The starting design is a 119-residue nanobody directed at a CENP-V/GFA domain-containing protein from Pseudomonadota. All structures and binding effects here are inferred by computation, not observed.

Target: MKVTGKCLCEQVRYQINGPLHNASHCHCSMCRRQHGSAFATYASVTPSNFTWLSGSELVECYETANGGGWCFCRVCGATLAGMDNGQITSITLGTVEGDPGITPQYHIFVDSKASWYTISDKLVQYSQRKPDTPSDH

Starting nanobody: QVQLQESGGGLVQSGGSLRLSCAASRNIISKLAVGWYRQAPGNQRELVASINTLGYTQYVDSVKGRFTISRDIAENTVYLQMNSLNPEDTAVYYCKGREVTEEGLRTYWGKGTQVTVSS

Predicted complex (target, then binder):
């Protein structure tokens, strides 16, 4: 299965040769601030399945002190992928072209949810990370 | 393949200064996001300062105003100027480079340089 995505200006494009996993809404404060939104929606990828199809010279990454971070297009600002310990470990579902083959399955870090946002779906809510999964950011 | 080599460490008295250098084995510094990390015995390696491919810098709170990261693209080297050193700055300092490649991200680590600050 191949999933492709692109930034807003379309100059950066990526491909994932394989399935996505663990699609979720993350309410942690870093995700809210980095995306400028109530939460970030992303899915995990196996790093070896990810490639930049074009525009990799336009990709900039912001790394946090703990080794997590985000990679975005420095021209248009779109966040495309998340990283952990020097590897691409997730992609932002809003940047996927067409059907990613997965939908969000749960909310994480709900203890940090924006006070002005109300979750109205029936998905499982975790106060922190989902038990028995690696960090998503 | 890129190799990073730190230099400039050593023994210095409290209040003193040192300048660390991180030289790349080939002309690539303009394409690397570079960070300085440190590890004291018994502790985890921690970020100290970083400079991205556009030249924007970031510092952890404990070193702000005392440390300055910079780069010289022509000399293919990143520097960490460390002023007003205190014993808590004693650690092995490592240079890390991160490159965006077709396969995603590639990370390069130096072997480290010891900084010792005596009281």
């Amino acid at each position: 299965m191949k999933v492709t995505g692109k930034c807003l200006c379309e100059q950066v494009r990526y491909q994932i040769n394989g399935p996505l996993h663990n699609a979720s809404h993350c309410h942690c404060s870093m995700c809210r601030r980095q995306h400028g939104s109530a939460f970030a929606t992303y899915a995990s990828v196996t790093p070896s399945n990810f490639t930049w199809l074009s525009g990799s010279e336009l990709v900039e990454c912001y790394e946090t002190a703990n080794g997590g971070g985000w990679c975005f297009c420095r021209v248009c600002g779109a966040t495309l992928a998340g990283m952990d310990n020097g590897q691409i470990t997730s992609i932002t579902l809003g940047t996927v072209e067409g059907d990613p083959g997965i939908t969000p399955q749960y909310h994480i870090f709900v203890d940090s949810k924006a006070s002005w946002y109300t979750i109205s779906d029936k998905l499982v809510q975790y106060s922190q990370r989902k038990p028995d999964t690696p960090s998503d950011h | 393949q890129v190799q990073l080599q730190e230099s400039g460490g050593g023994l210095v008295q409290s209040g003193g200064s040192l300048r660390l250098s991180c030289a790349a084995s080939r002309n690539i510094i303009s394409k690397l996001a570079v960070g300085w990390y440190r590890q004291a015995p018994g502790n985890q390696r921690e970020l100290v300062a970083s400079i991205n491919t556009l030249g924007y810098t970031q510092y952890v709170d404990s070193v702000k105003g005392r440390f300055t990261i910079s780069r010289d693209i022509a000399e293919n080297t990143v520097y960490l100027q460390m002023n007003s050193l205190n014993p808590e700055d004693t650690a092995v300092y490592y240079c890390k480079g991160r490159e965006v490649t077709e396969e995603g991200l590639r990370t390069y680590w130096g072997k480290g340089t010891q900084v010792t600050v005596s009281s």

Numbering runs sequentially along each chain, without an antibody scheme. The binder's CDR3 makes most of the contacts. Its Lys96 and Arg98 form salt bridges with target Glu63, and Arg98 also reaches target Met83 and the Cys61 backbone. Binder Val100 and Leu105 pack against largely nonpolar patches, while the backbone at Glu102 and Gly104 hydrogen-bonds to target Trp52. In CDR2, Thr53 bonds to target Glu60 and Leu54 rests on target Arg74. Framework Leu47 touches target Ala65.

Each step mutates the binder and is compared with the best design so far, called the reference.

## Step 1: Positions 104 and 105

With the starting design as baseline, G104L/L105W lowers predicted affinity. In the reference, Gly104 bonds to target Trp52, and Leu105 nestles among target Cys71, Met83, Gly86 and Ile88. The variant cannot be placed reliably. Added bulk may crowd this spot, though neither mutation can be blamed alone.

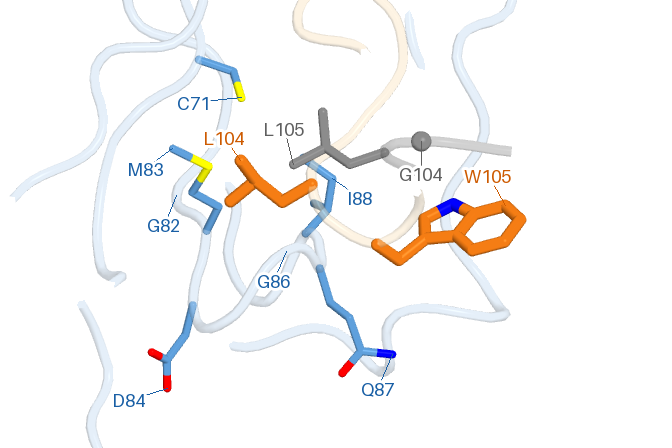
G104L/L105W laid onto the earlier pose near target Cys71, Met83 and Ile88, with old side chains gray, new ones orange and target residues blue. Only one of the repeated predictions is pictured each time, with dashes for its possible hydrogen bonds; the description keeps to bonds found in a majority of the models.

## Step 2: Positions 103 and 104

Per the model, E103D/G104P probably impairs recognition of the target. Glu103 only grazes target Phe50, whereas Gly104 bonds to Trp52 through its backbone. No dependable pose emerges. Proline restricts the backbone and lacks an amide hydrogen, which could disturb that bond, but the shorter Asp103 may contribute.

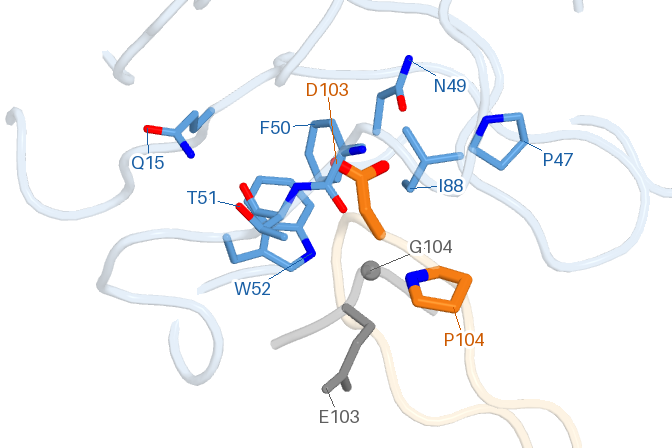
E103D/G104P laid onto the earlier pose near target Phe50 and Trp52.

## Step 3: Position 53

The T53P variant is predicted to show weaker binding than the reference. Thr53 hydrogen-bonds to target Glu60, and proline has no donor to offer. The variant's placement is uncertain, so a lost bond and a distorted CDR2 are both plausible causes.

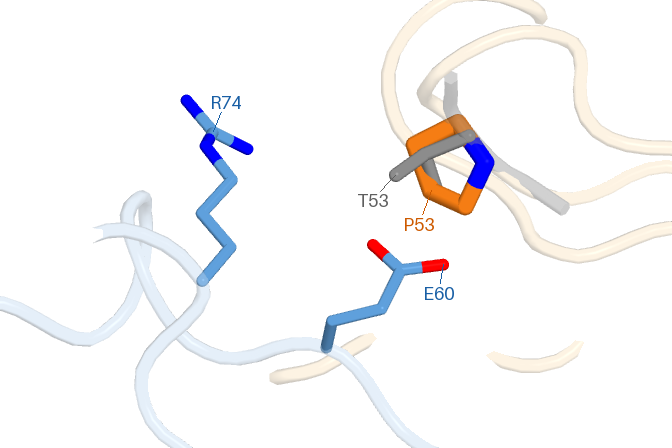
T53P beside target Glu60 and Arg74.

## Step 4: Positions 58 and 102

Carrying Q58R/E102T, the binder improves in predicted binding and becomes the reference. Gln58 in CDR2 merely brushes target Tyr62 and Glu63. The longer Arg58 packs against Tyr62 and hydrogen-bonds to both it and the Glu63 backbone. Thr102 keeps the backbone pairing with target Trp52. Arginine's new contacts are a tempting explanation, but removing a negative charge near this acidic surface could also help.

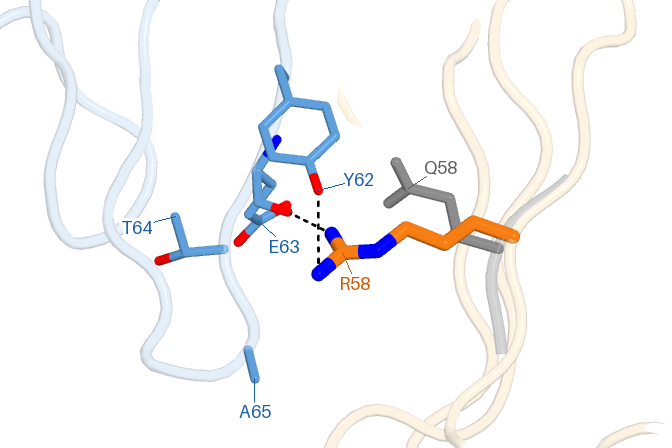
Q58R beside target Tyr62 and Glu63.

## Step 5: Position 107

Against the new reference, T107N keeps predicted affinity at about baseline. Thr107 scarcely meets target Gly86, while Asn107 packs on it and bonds to its backbone. The bond may only repay the cost of displacing water. The mutation is not kept.

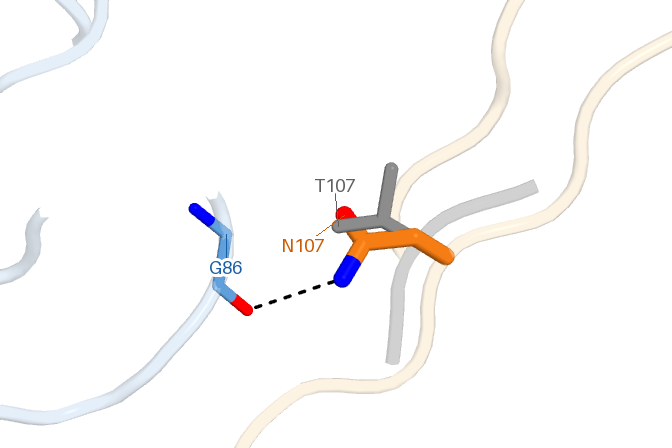
T107N beside target Gly86.

## Step 6: Positions 52 and 96

According to the model, N52H/K96H probably impairs recognition severely. Binder Asn52 lies against target Glu60, and Lys96 pairs with Glu63. The variant finds no convincing pose. Histidine is shorter than lysine and mostly neutral, so it is a poor salt-bridge partner, although the ring at 52 may share responsibility.

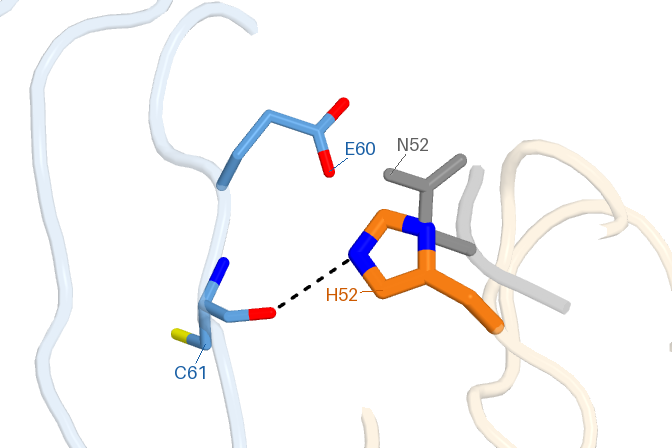
N52H beside target Glu60 and Cys61.

## Step 7: Positions 105 and 106

The L105D/R106N variant is expected to show far weaker binding than the reference. Leu105 covers the nonpolar patch around target Met83 and Ile88, while Arg106 hardly touches Gly86. No trustworthy pose remains. Burying a carboxylate in that patch would be costly, making Asp105 the likelier culprit, though it is not tested alone.

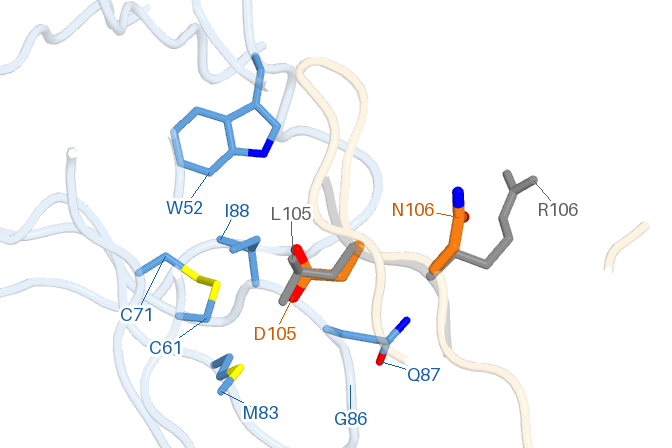
L105D/R106N laid onto the earlier pose near target Cys71, Met83, Gly86 and Ile88.

## Step 8: Position 54

With L54I, the binder is essentially unchanged in predicted binding. Both isomers pack against target Arg74, suggesting that this contact tolerates a shift in branching. The reference keeps Leu54.

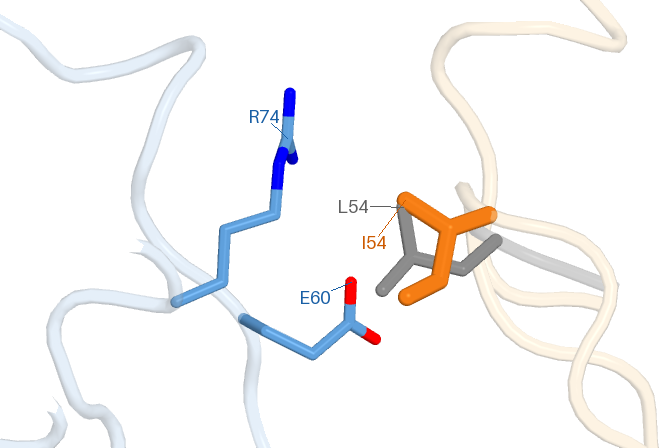
L54I beside target Glu60 and Arg74.

## Step 9: Position 54

Taking the reference as baseline, L54M raises predicted affinity and is carried forward. Methionine retains the packing on target Arg74 and adds Glu60. Its longer, flexible chain apparently spans the two better than a branched one. The gain comes even though binder Arg98 loses its bond to the target's Cys61 backbone.

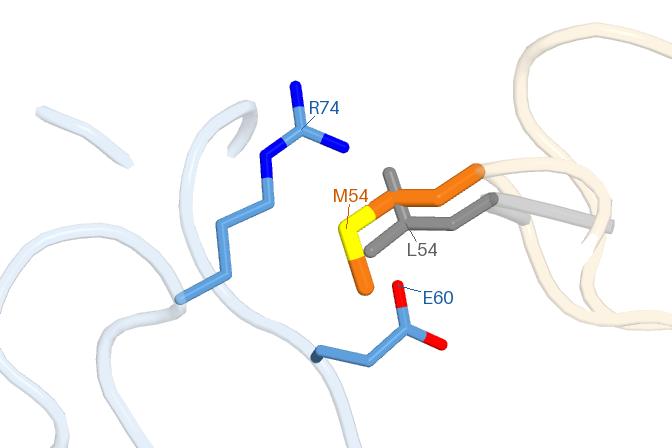
L54M beside target Glu60 and Arg74.

## Step 10: Positions 100 and 105

In the model, V100A/L105I probably weakens recognition. Ala100 still meets target Ser56 and Val59 but loses valine's contact with Trp52. Ile105 retains target Cys71, Gly86 and Ile88 but gives up Met83. Either loss of hydrophobic packing could account for the decline.

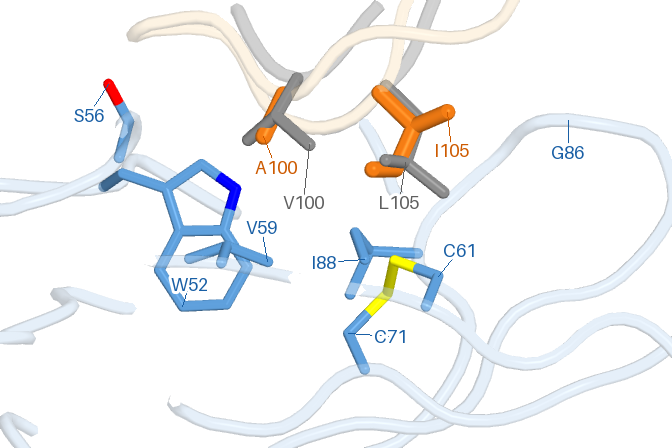
V100A/L105I near target Trp52, Val59, Cys71 and Ile88.

## Step 11: Position 53

The T53I variant is expected to bind less tightly than the reference, where Thr53 now hydrogen-bonds to both target Glu60 and Arg74. Isoleucine only skims these and nearby Glu57 and Val59. Binder Asn52 gains a bond to Glu60, apparently without making up the loss. Together with the proline result, this points to the threonine hydroxyl as important.

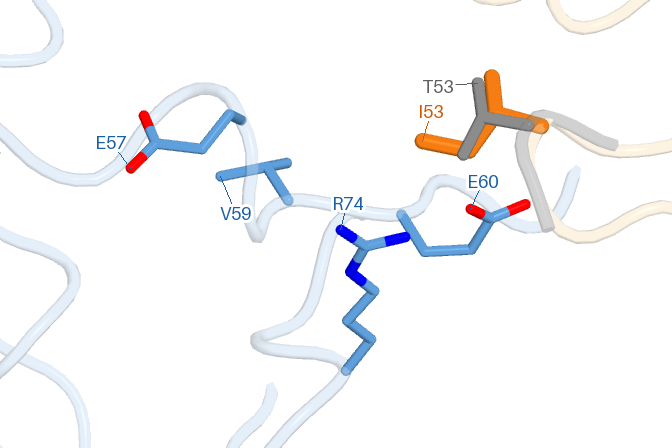
T53I beside target Glu57, Val59, Glu60 and Arg74.

## Step 12: Position 52

Bearing N52V, the binder is impaired in predicted binding relative to the reference. Valine packs on target Glu60 just as asparagine does, and binder Met54 even gains a backbone bond to that glutamate. The contacts do not explain the decline.

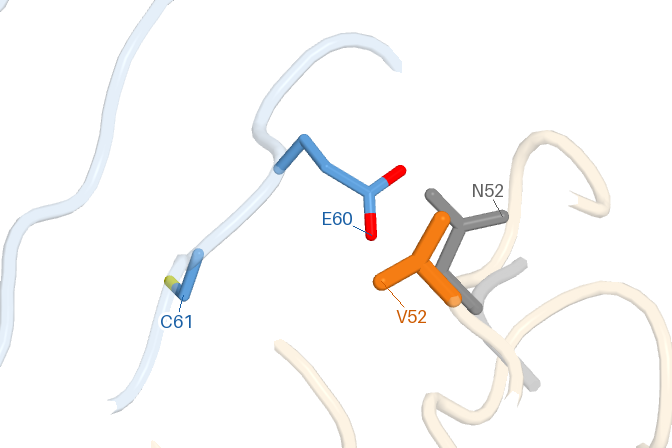
N52V beside target Glu60 and Cys61.

## Step 13: Positions 98 and 107

Measured against the reference, R98Y/T107Q lowers computed affinity. Tyr98 packs on target Glu63 and Met83 in place of arginine's salt bridge, and binder Met54 loses touch with Glu60. Gln107 packs and bonds at target Gly86, much as Asn107 does to no benefit in step 5. The missing charge at 98 is therefore the main suspect.

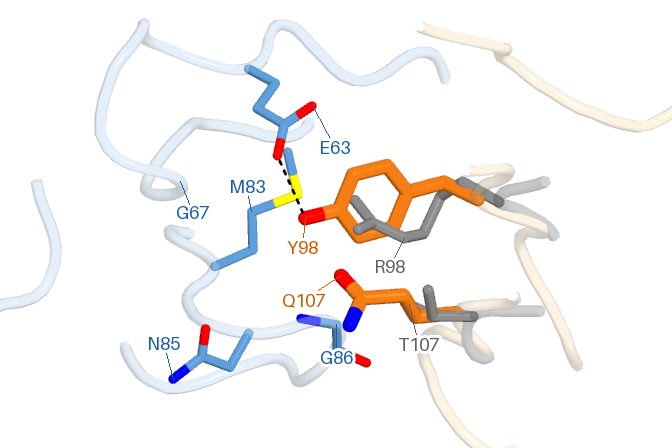
R98Y/T107Q near target Glu63, Met83 and Gly86.

## Step 14: Position 101

Per the model, T101I probably enhances recognition, and this variant becomes the reference. Threonine and isoleucine alike make only glancing contact with target Trp52, so the contacts leave the gain unexplained. An effect on the shape of CDR3 is one possibility.

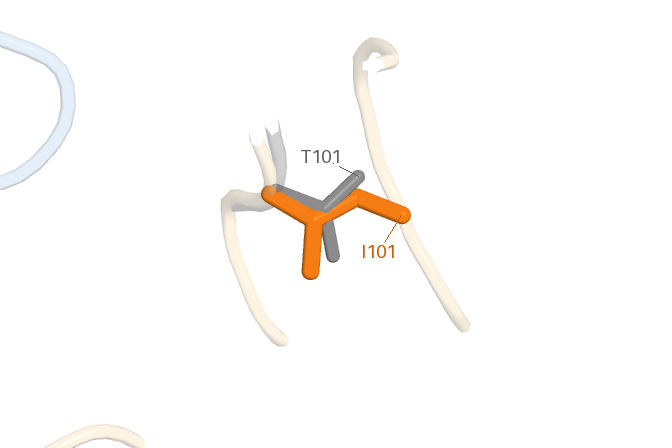
T101I, with no target residue close enough to be drawn.

## Step 15: Position 99

The E99L variant is predicted to bind on par with the reference. Neither side chain makes lasting contact with the target, which may be why trading charge for hydrophobicity matters so little. Glu99 stays.

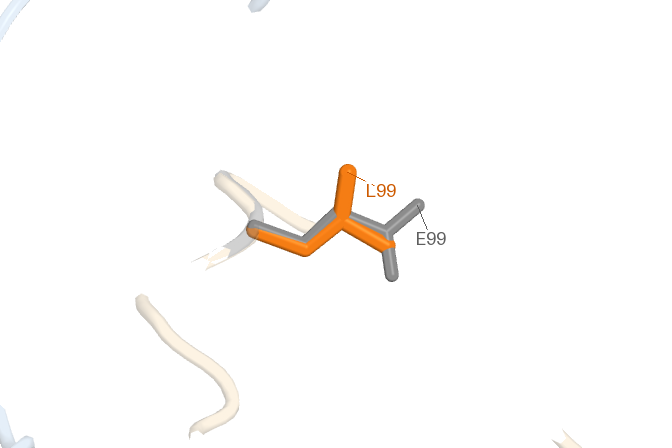
E99L, with no target residue near enough to be shown.

## Step 16: Position 98

Carrying R98F, the binder falls below the reference in predicted binding. Phenylalanine packs on target Cys61, Met83 and Gly86, and binder Tyr37 picks up a hydrogen bond to Glu63, but the Arg98 salt bridge is gone. This single mutation supports the inference from step 13 that aromatic packing does not replace the charge pair.

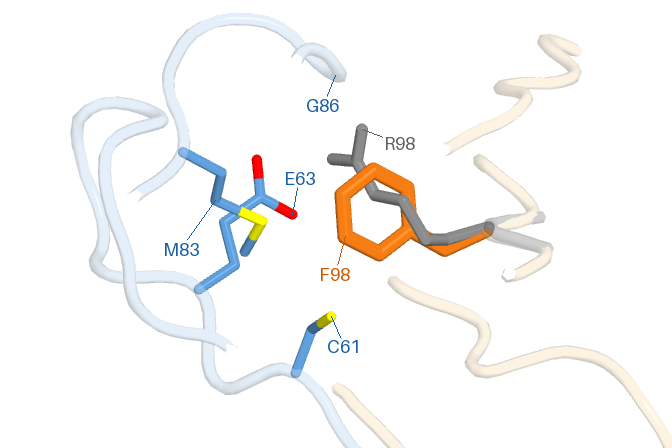
R98F beside target Cys61, Glu63, Met83 and Gly86.

## Step 17: Position 52

With the reference as baseline, N52K reduces predicted affinity. Lysine bonds to the target's Cys61 backbone but gives up asparagine's packing on Glu60, and forms no salt bridge with it. Since valine also fares worse, the site may prefer a side chain that is both compact and polar.

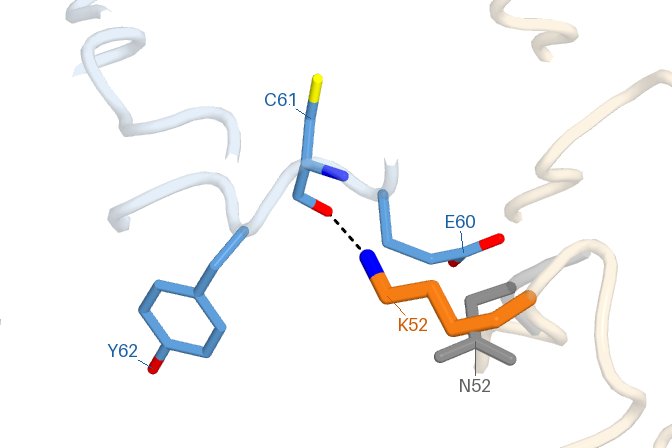
N52K beside target Glu60, Cys61 and Tyr62.

## The resulting design

The best design comes from step 14 and carries L54M/Q58R/T101I/E102T. It is predicted to bind far better than the starting nanobody, with moderate confidence in the modelled interface.

Final nanobody: QVQLQESGGGLVQSGGSLRLSCAASRNIISKLAVGWYRQAPGNQRELVASINTMGYTRYVDSVKGRFTISRDIAENTVYLQMNSLNPEDTAVYYCKGREVITEGLRTYWGKGTQVTVSS

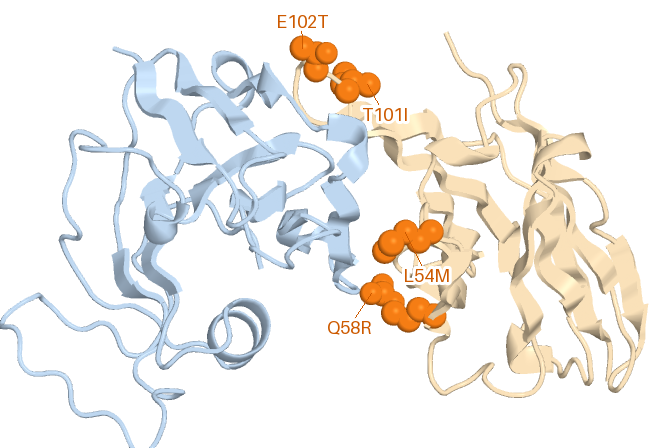
The whole final complex, with the target pale blue, the binder pale orange and side chains that differ from the start as orange spheres.

## What the target wants

Along the target strand from Glu60 to Glu63, the predictions favor polar and positive partners. Binder Lys96 and Arg98 supply salt bridges to Glu63, and Arg58, gained together with Thr102, engages Tyr62 and the Glu63 backbone. Around target Glu60 and Arg74, the preferred binder residues are a compact amide at 52, a hydroxyl at 53 and a flexible methionine at 54.

In the rest of CDR3, the predictions favor well-fitted aliphatic side chains: Val100 against target Trp52 and Val59, and Leu105 among target Cys71, Met83 and Ile88. The binder backbone at 102 and Gly104 should keep its bonds to target Trp52. Isoleucine is preferred to threonine at 101, for reasons that remain unclear.

The predictions disfavor aromatics at binder position 98, proline or isoleucine at 53, and valine or lysine at 52. On the less direct evidence of paired mutations, avoid losing the charge at 96, shrinking 100, replacing Gly104, or putting bulk, charge or different branching at 105. Extra contacts alone are a poor guide, since the new hydrogen bond from Asn107 brings no predicted gain.